The binder covered a largely helical face of a carrier domain-containing protein from Actinomycetes, a patch of hydrophobic side chains bordered by aspartates and short loops. It was a nanobody of 125 residues, numbered here sequentially and not by an antibody scheme.

Target sequence: MSDDVISTVTGIVAGEFGLPAADIGPDVDLGSLEGADSVKVLRAVAKIERTYDIELEDDQVFGLKTVRDAATLVVATLAEKEPSGGGR

Starting nanobody: QVQLQESGGGLVQAGGSLRLSCTTSGFTSSIHILSWFRQAPGEEREFVGAIVVSKGSTYYADSVKGRFTISRDNAKNTFYLQMNSLKTEDTAVYYCAALTSPSLLGVSPYWYDYWGQGTQVTVSS

Modelled complex:
């Protein structure tokens, strides 16, 4: 897992939750965080999609619990988007 | 008064089947997600499966995929968990839960606003 992707996703989540990024461990259940709200996570997902120019499927989003989950999806989705001959 | 009430739990032999029901009442807001969770002694509540009400889409934990099916009867305000090919590790208290906020997130118990009291499922070898 790229630490750069985890760091970026953490920052996006931190911004939506109004928490310091340092308070969000990559394996922490996002629903357990202070002030957690599923709408905030949905907004964070939308920002992640815009940041990486990707589109996450509903079932992938449904299963998210942690920043590491989200980062893993980002990396996997980017790999699918960039097969040989697929650059933009 | 918002209520979720589970029923249908009991003792069943491994390889057997059981259908759980969850009846919902008293909701003033639309329910977005209806889910089943389970909890074995000494463990945390574990996601089993869910239905996104507006879409009819269903989601299942890998451990139950292919064996458990969620369905809904809107006329009765009831949704079901059909459990087939039961294993001893399926033994747990099963809870239904409802999320009334707009969301696509459903596997963490922290998101759910309302919970039933639970129904015991025991799978004997």
């Amino acid at each position: 897992m790229s630490d750069d992707v985890i760091s970026t996703v953490t920052g996006i989540v931190a911004g939506e939750f109004g928490l310091p990024a340092a308070d969000i461990g990559p394996d922490v259940d996002l629903g357990s965080l202070e002030g957690a709200d599923s709408v905030k996570v949905l907004r964070a997902v939308a920002k992640i999609e815009r940041t990486y120019d990707i589109e996450l499927e509903d079932d992938q989003v449904f299963g998210l619990k942690t920043v590491r989950d989200a980062a893993t999806l980002v990396v996997a989705t980017l790999a699918e988007k960039e097969p040989s001959g697929g650059g933009r | 008064q918002v209520q979720l009430q589970e029923s249908g739990g009991g003792l069943v032999q491994a390889g057997g089947s059981l259908r759980l029901s969850c009846t919902t009442s008293g909701f003033t807001s639309s329910i977005h997600i209806l889910s089943w969770f389970r909890q074995a002694p000494g463990e945390e509540r574990e996601f089993v499966g869910a239905i996104v009400v507006s879409k009819g889409s269903t989601y299942y934990a890998d451990s139950v995929k292919g064996r458990f099916t969620i369905s809904r009867d809107n006329a009765k305000n009831t949704f079901y968990l059909q459990m087939n090919s039961l294993k001893t590790e399926d033994t747990a208290v099963y809870y239904c839960a409802a999320l009334t906020s707009p969301s696509l997130l459903g596997v963490s118990p922290y998101w759910y606003d309302y919970w039933g009291q639970g129904t015991q499922v025991t799978v004997s070898s």

In the starting model, target Phe62 was surrounded by binder Ile33, Phe47, Ala50, Val52, Tyr59 and Val107. CDR3 hydrogen-bonded to its backbone and spread across target Val41 and Ser38 toward Asp29, while CDR2 reached target Asp58 and Asp59. All structures and effects on binding were computed, and none was tested by experiment. Each mutant was made from the best design so far, its parent, and compared with it.

## Mutant 1: CDR2 and CDR3

The predicted verdict on p.Val52Ile + p.Ser103Asn + p.Tyr112Trp was greatly reduced binding. Binder Val52 had rested against target Phe62, while Ser103 and Tyr112 only grazed target Ser38 and Phe62, respectively. All three replacements were larger, so crowding was plausible, but the mutant gave no reliable complex to inspect.

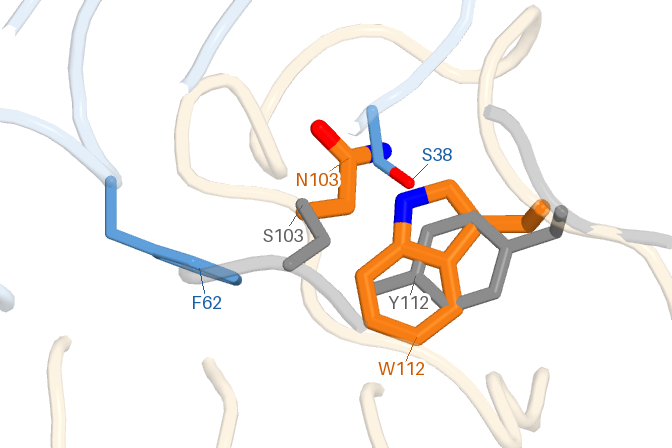
The substitutions p.Ser103Asn + p.Tyr112Trp, with old side chains gray, new ones orange, and target Ser38 and Phe62 blue. Here and below, any dashes link polar atoms that lie close in one sampled model; the discussion ignores those that don't recur across predictions.

## Mutant 2: positions 33 and 110

The pair p.Ile33Trp + p.Tyr110Leu was likely a major setback. Binder Ile33 had touched target Phe62, and Tyr110 had covered target Asp29, Gly31 and Ser32. An indole may have been too bulky beside Phe62, though the mutant's placement was uncertain and the two effects were inseparable.

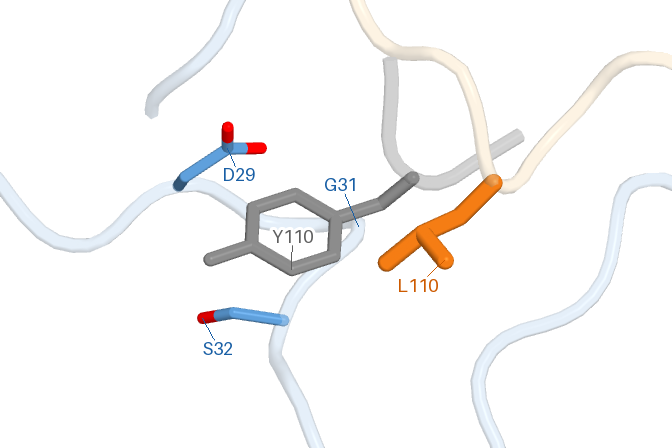
The substitution p.Tyr110Leu beside target Asp29, Gly31 and Ser32.

## Mutant 3: four contact residues

When it came to p.Lys55Val + p.Tyr59Leu + p.Leu104Phe + p.Leu105Val, predicted binding got much worse. Valine could not keep binder Lys55's salt bridge to target Asp58. Smaller residues also replaced Tyr59, against target Asp59 and Phe62, and Leu105, against target Ser38, Val41 and Val61. No convincing complex emerged, perhaps because charge pairing and packing suffered together.

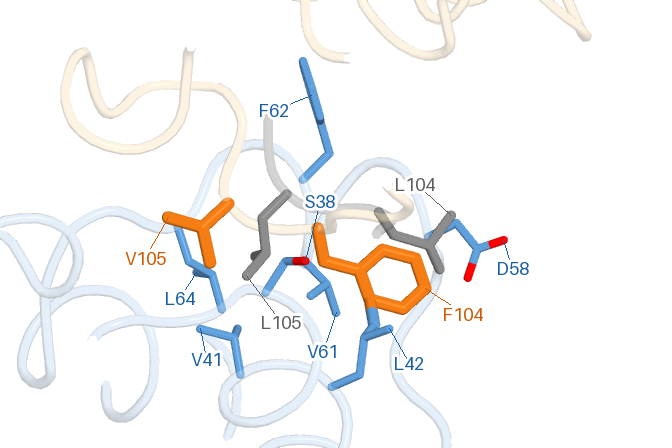
The substitutions p.Leu104Phe + p.Leu105Val near target Val41, Leu42, Val61 and Phe62.

## Mutant 4: along CDR3

Once the binder took on p.Ser101Ala + p.Leu104Pro + p.Leu105Ile + p.Tyr110Leu, its modelled engagement with the target was enhanced. Binder Pro104 kept the backbone hydrogen bond to target Phe62 and added packing against Val41, Leu42 and Val61. Ile105 retained target Val41 and Val61 while trading Ser38 for Phe62, and the backbone of binder Pro102 gained a hydrogen bond to target Ser38. Binder Ala101 and Leu110 kept their predecessors' contacts.

Proline restricts the backbone and offers a nonpolar ring, so it may have steadied the loop on this hydrophobic patch, although no substitution was tested alone. All four were carried forward.

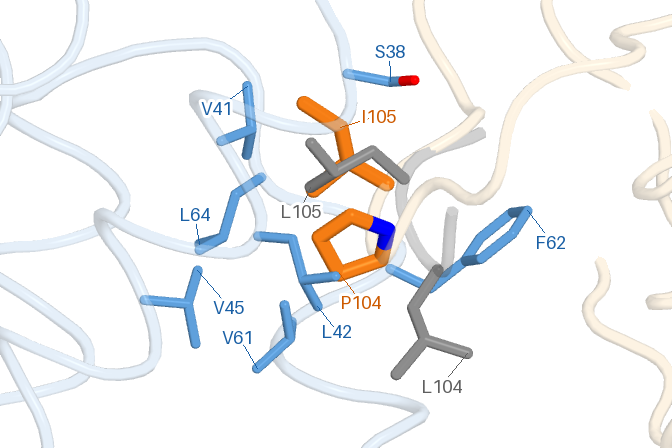
The substitutions p.Leu104Pro + p.Leu105Ile near target Val41, Leu42, Val61 and Phe62.

## Mutant 5: CDR1 and CDR3

The p.Ile33Thr + p.Ala101Arg + p.Ile105Leu + p.Val107Thr mutant was predicted to lose much of its affinity, and its position on the target was unresolved. Arginine brought bulk and charge where binder Ala101 had brushed target Ser38, and leucine changed the branching against target Val41, Val61 and Phe62. Both threonines added hydroxyls at positions that had touched Phe62. Any of these could have contributed.

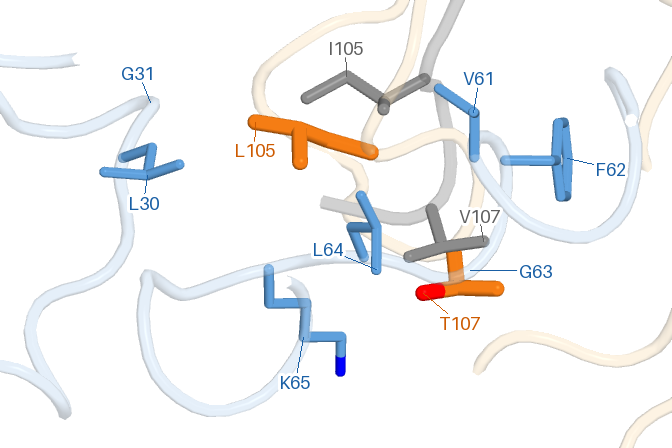
The substitutions p.Ile105Leu + p.Val107Thr with target Val61, Phe62, Gly63 and Lys65.

## Mutant 6: positions 106 and 111

For p.Gly106Met + p.Trp111Ser, the computed consequence for complex formation was a large loss. Binder Trp111 had spanned target Leu30, Gly31, Ala36, Asp37, Ser38 and Val41, far more surface than serine could cover. Gly106 had bonded to target Phe62 backbone to backbone, a close approach that a side chain might obstruct. The model offered no dependable new arrangement.

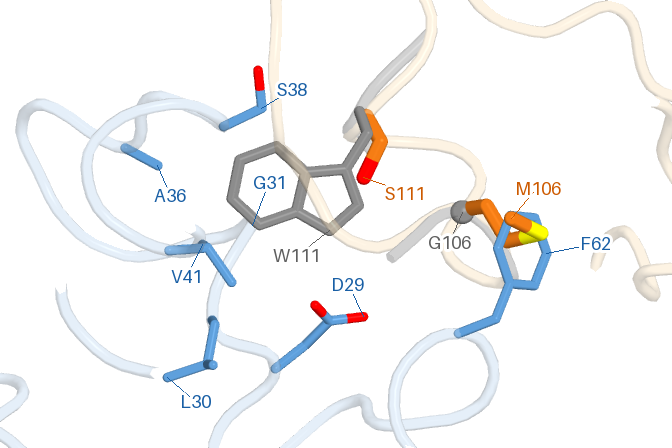
The substitutions p.Gly106Met + p.Trp111Ser, laid onto the parent's pose, with target Leu30, Ala36, Val41 and Phe62.

## Mutant 7: positions 29, 33 and 103

The predicted verdict on p.Ser29Phe + p.Ile33Thr + p.Ser103Leu was improved binding. Where binder Ser103 had only skimmed target Ser38, Leu103 lay against both Ser38 and Val41, plausibly extending the hydrophobic cover. Binder Thr33 still met target Phe62, and binder Phe29 made no persistent contact. The hydrogen bond from binder Pro102 to target Ser38 disappeared, so it was apparently dispensable. The three substitutions shared the credit, and this mutant became the parent.

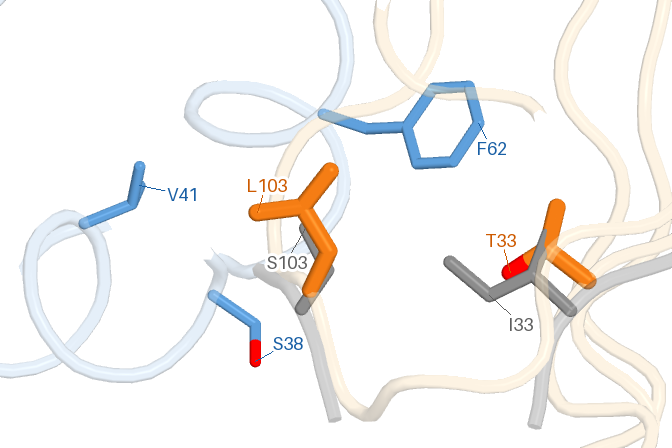
The substitutions p.Ile33Thr + p.Ser103Leu with target Ser38, Val41 and Phe62.

## Mutant 8: adjacent aromatics

The pair p.Ile105Tyr + p.Gly106Trp was likely a severe setback. Binder Ile105 had nestled against target Val41 and Val61, with Gly106 bonded to the backbone of target Phe62. Two large rings probably could not fit where the loop ran so close, and no credible binding mode was found.

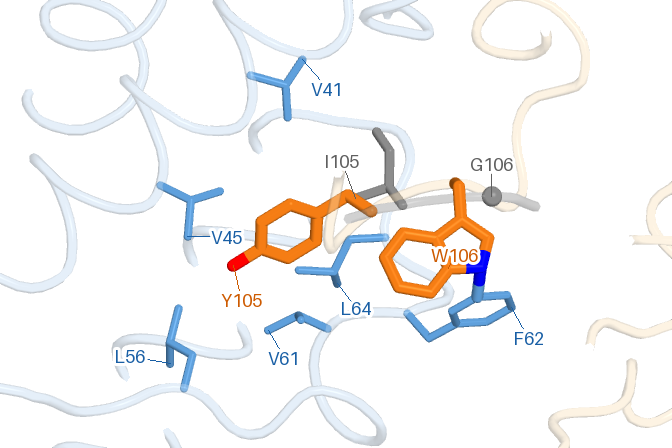
The substitutions p.Ile105Tyr + p.Gly106Trp among target Val41, Val45, Val61 and Phe62.

## Mutant 9: positions 103, 104 and 107

With p.Leu103Thr + p.Pro104Phe + p.Val107Leu, predicted binding got far worse. The binder gave up the leucine on target Ser38 and Val41 and the proline on Val41, Leu42 and Val61, and carried a longer side chain where Val107 had met target Phe62, Gly63 and Lys65. The mutant could not be placed securely, possibly because the loop no longer matched the surface.

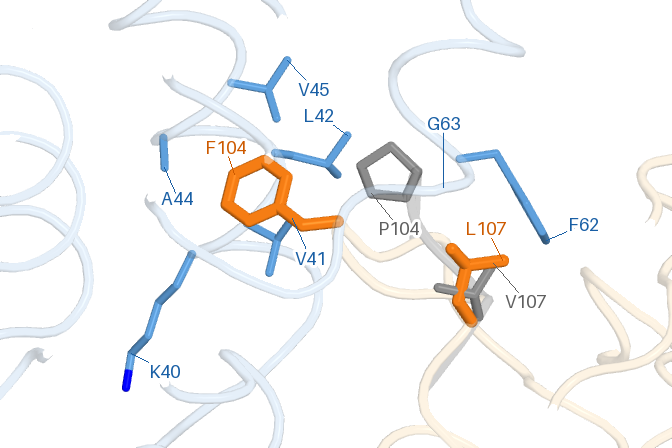
The substitutions p.Pro104Phe + p.Val107Leu, laid onto the parent's pose, with target Val41, Leu42, Phe62 and Gly63.

## Mutant 10: positions 103 and 104

When the binder took on p.Leu103Tyr + p.Pro104Leu, its modelled engagement was badly impaired, leaving no trustworthy complex. Both original residues had leaned on target Val41. Leucine at 104 had been accommodated in the starting design but without proline's packing, so losing that packing, adding a bulky tyrosine, or both could have been responsible.

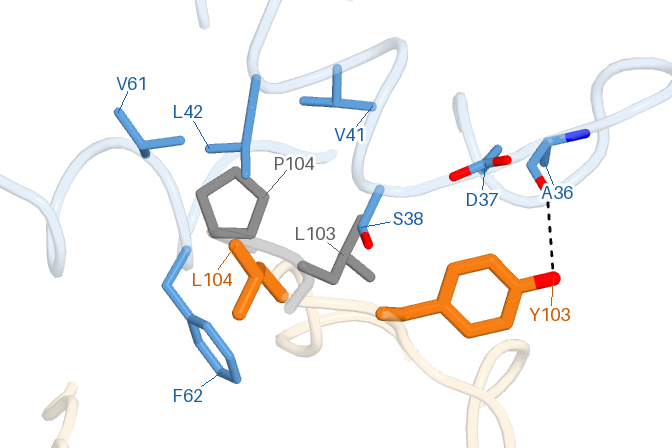
The substitutions p.Leu103Tyr + p.Pro104Leu near target Ser38, Val41, Leu42 and Val61.

## Mutant 11: positions 99 and 102

The p.Leu99Ala + p.Pro102Asp mutant was predicted to gain affinity. Neither residue at binder position 99 made lasting contact, and Asp102 merely brushed target Ser38, where proline had brushed Ser38 and Leu42. Elsewhere, binder Pro104 picked up target Ser38 and Ile105 reached target Leu30, while Thr33 lost its packing with target Phe62, as did Leu103 with target Ser38 and Val41. These mixed changes hinted at a resettled loop but did not explain the gain. Both substitutions were kept.

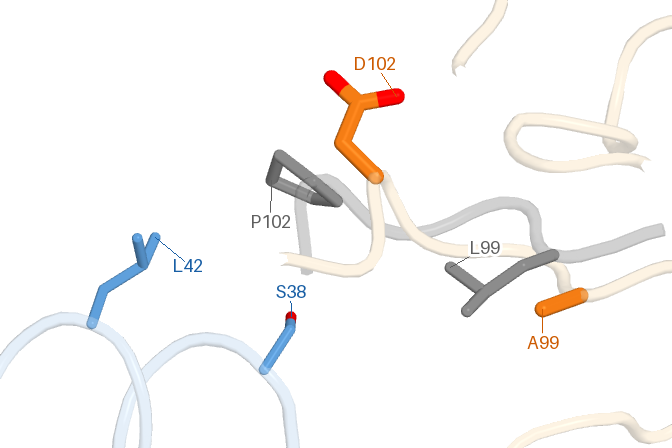
The substitutions p.Leu99Ala + p.Pro102Asp with target Ser38 and Leu42.

## Mutant 12: positions 108 and 111

For p.Ser108Glu + p.Trp111Asn, the expected consequence for complex formation was a heavy loss. Binder Ser108 had hydrogen-bonded to target Asp29, which glutamate would tend to repel. Asparagine, like serine earlier, probably could not replace the indole lying across target Leu30, Gly31, Ala36, Asp37 and Val41. The new contacts could not be established.

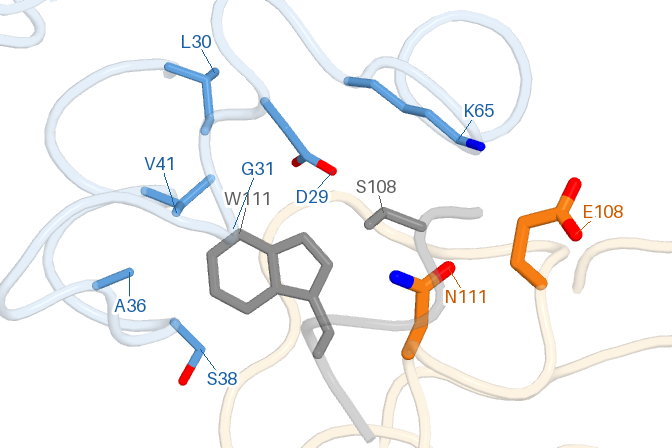
The substitutions p.Ser108Glu + p.Trp111Asn near target Asp29, Leu30, Ala36 and Val41.

## Mutant 13: positions 50, 59 and 110

The computed verdict on p.Ala50Arg + p.Tyr59Phe + p.Leu110Tyr was sharply reduced binding, with no well-defined complex. The binder's small Ala50 had sat against target Phe62, where arginine may have lacked room. Position 59 also lost its hydroxyl near target Asp59, and tyrosine returned to the position covering target Asp29, Gly31 and Ser32, so the cause stayed ambiguous.

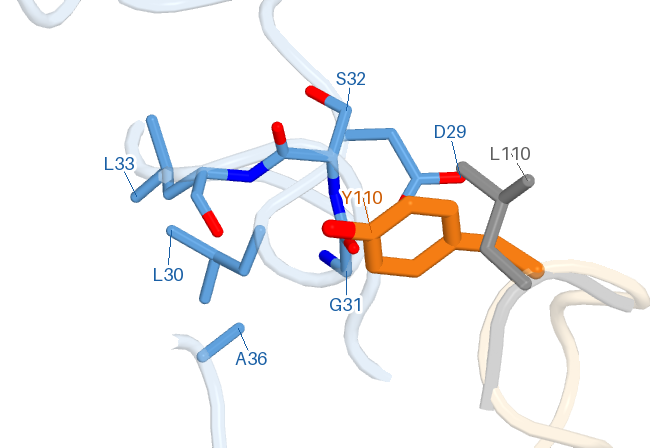
The substitution p.Leu110Tyr, laid onto the parent's pose, with target Asp29, Gly31 and Ser32.

## Mutant 14: histidine and lysine

The pair p.Ile105His + p.Leu110Lys was likely a large setback. Histidine put a polar ring where binder Ile105 had met target Leu30, Val41 and Val61, presumably a poor match for those aliphatic side chains. Lysine might have paired with target Asp29, but the modelled complex was too uncertain to show it.

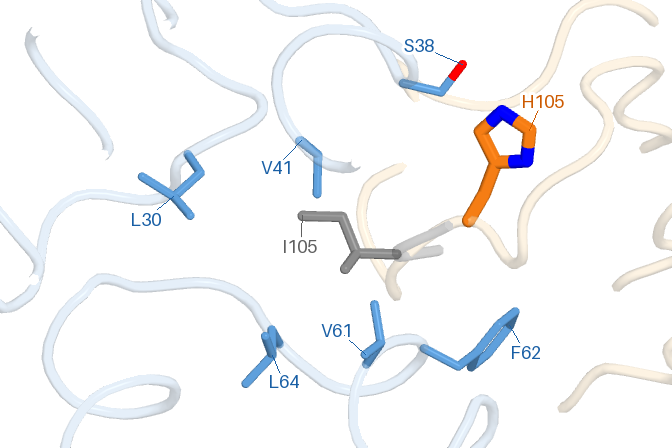
The substitution p.Ile105His among target Leu30, Val41, Val61 and Phe62.

## Mutant 15: valine and tyrosine

When it came to p.Thr33Val + p.Leu110Tyr, predicted binding got worse. Binder position 33 made no consistent contact before or after, and Tyr110 covered target Asp29, Gly31 and Ser32 just as leucine had. The contacts therefore left the decline unexplained. A preference for leucine at 110 would fit mutants 4 and 13, but it was never isolated, and leucine had not rescued mutant 2.

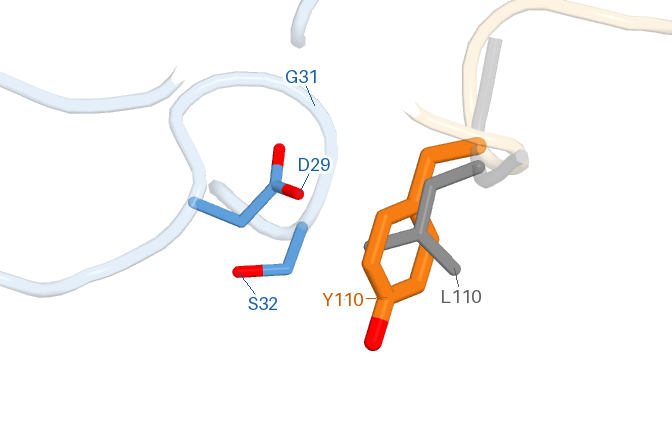
The substitution p.Leu110Tyr beside target Asp29, Gly31 and Ser32.

## Mutant 16: positions 59, 105 and 112

Once the binder took on p.Tyr59Val + p.Ile105Leu + p.Tyr112Leu, its predicted engagement was strongly impaired. Binder Tyr59 had lain against target Asp59 and Phe62, and Tyr112 had lightly touched that phenylalanine. Removing both rings may have exposed it, while leucine at 105 may have altered the fit against target Leu30, Val41 and Val61. No reliable structure separated these possibilities.

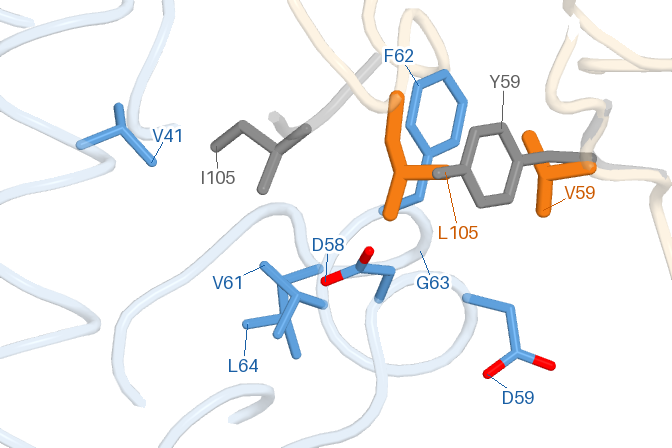
The substitutions p.Tyr59Val + p.Ile105Leu, laid onto the parent's pose, with target Val41, Asp59, Val61 and Phe62.

## Mutant 17: positions 105 and 108

The p.Ile105Val + p.Ser108Ala mutant was expected to lose a great deal of affinity, and could not be positioned with confidence. Valine removed one carbon from the side chain facing target Leu30, Val41 and Val61, and alanine removed the hydroxyl bonded to target Asp29. Small as these changes were, at least one apparently mattered greatly.

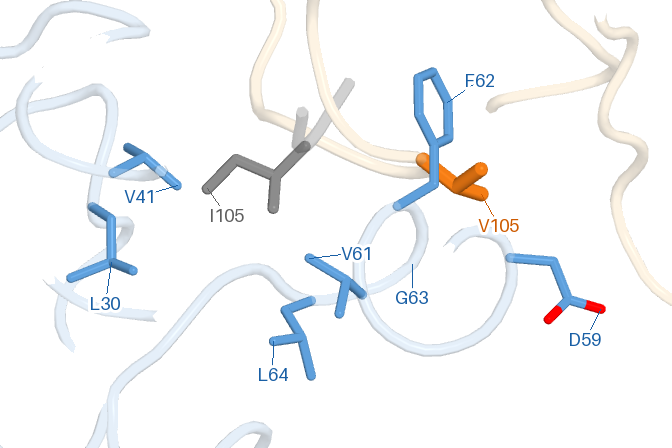
The substitution p.Ile105Val, laid onto the parent's pose, with target Leu30, Val41 and Val61.

## The best design and what the target favored

Mutant 11 was the best design overall, with a confidently modelled interface and far better predicted binding than the start. It carried p.Ser29Phe + p.Ile33Thr + p.Leu99Ala + p.Ser101Ala + p.Pro102Asp + p.Ser103Leu + p.Leu104Pro + p.Leu105Ile + p.Tyr110Leu.

Final sequence: QVQLQESGGGLVQAGGSLRLSCTTSGFTFSIHTLSWFRQAPGEEREFVGAIVVSKGSTYYADSVKGRFTISRDNAKNTFYLQMNSLKTEDTAVYYCAAATADLPIGVSPLWYDYWGQGTQVTVSS

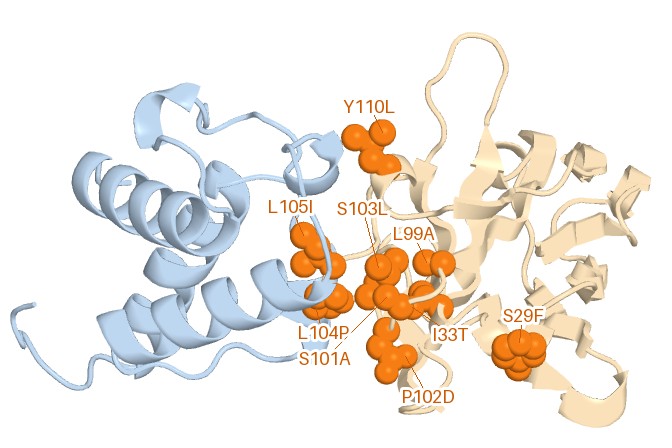
The whole final complex, with the target pale blue, the binder pale orange, and side chains that differ from the start as orange spheres.

The predictions favored a binder that enclosed target Phe62 with aromatic Phe47 and Tyr59 and compact Ala50 and Val107, while Pro104 and Gly106 hydrogen-bonded to its backbone. On the neighboring hydrophobic patch of target Leu30, Val41, Leu42 and Val61, they favored proline at 104, isoleucine at 105 and the broad indole of Trp111. At the acidic rim, binder Lys55 paired with target Asp58, Ser108 bonded to target Asp29, and Leu110 covered target Asp29, Gly31 and Ser32.

They disfavored combinations that added bulk around target Phe62, shrank binder Trp111, gave Gly106 a side chain, replaced Pro104 or Ile105, or removed the polar partners of the target's aspartates. Because substitutions always came in groups, these preferences remained inferences. Every predicted gain included changes within binder positions 99 to 105 and left Lys55, Tyr59, Gly106, Ser108 and Trp111 in place.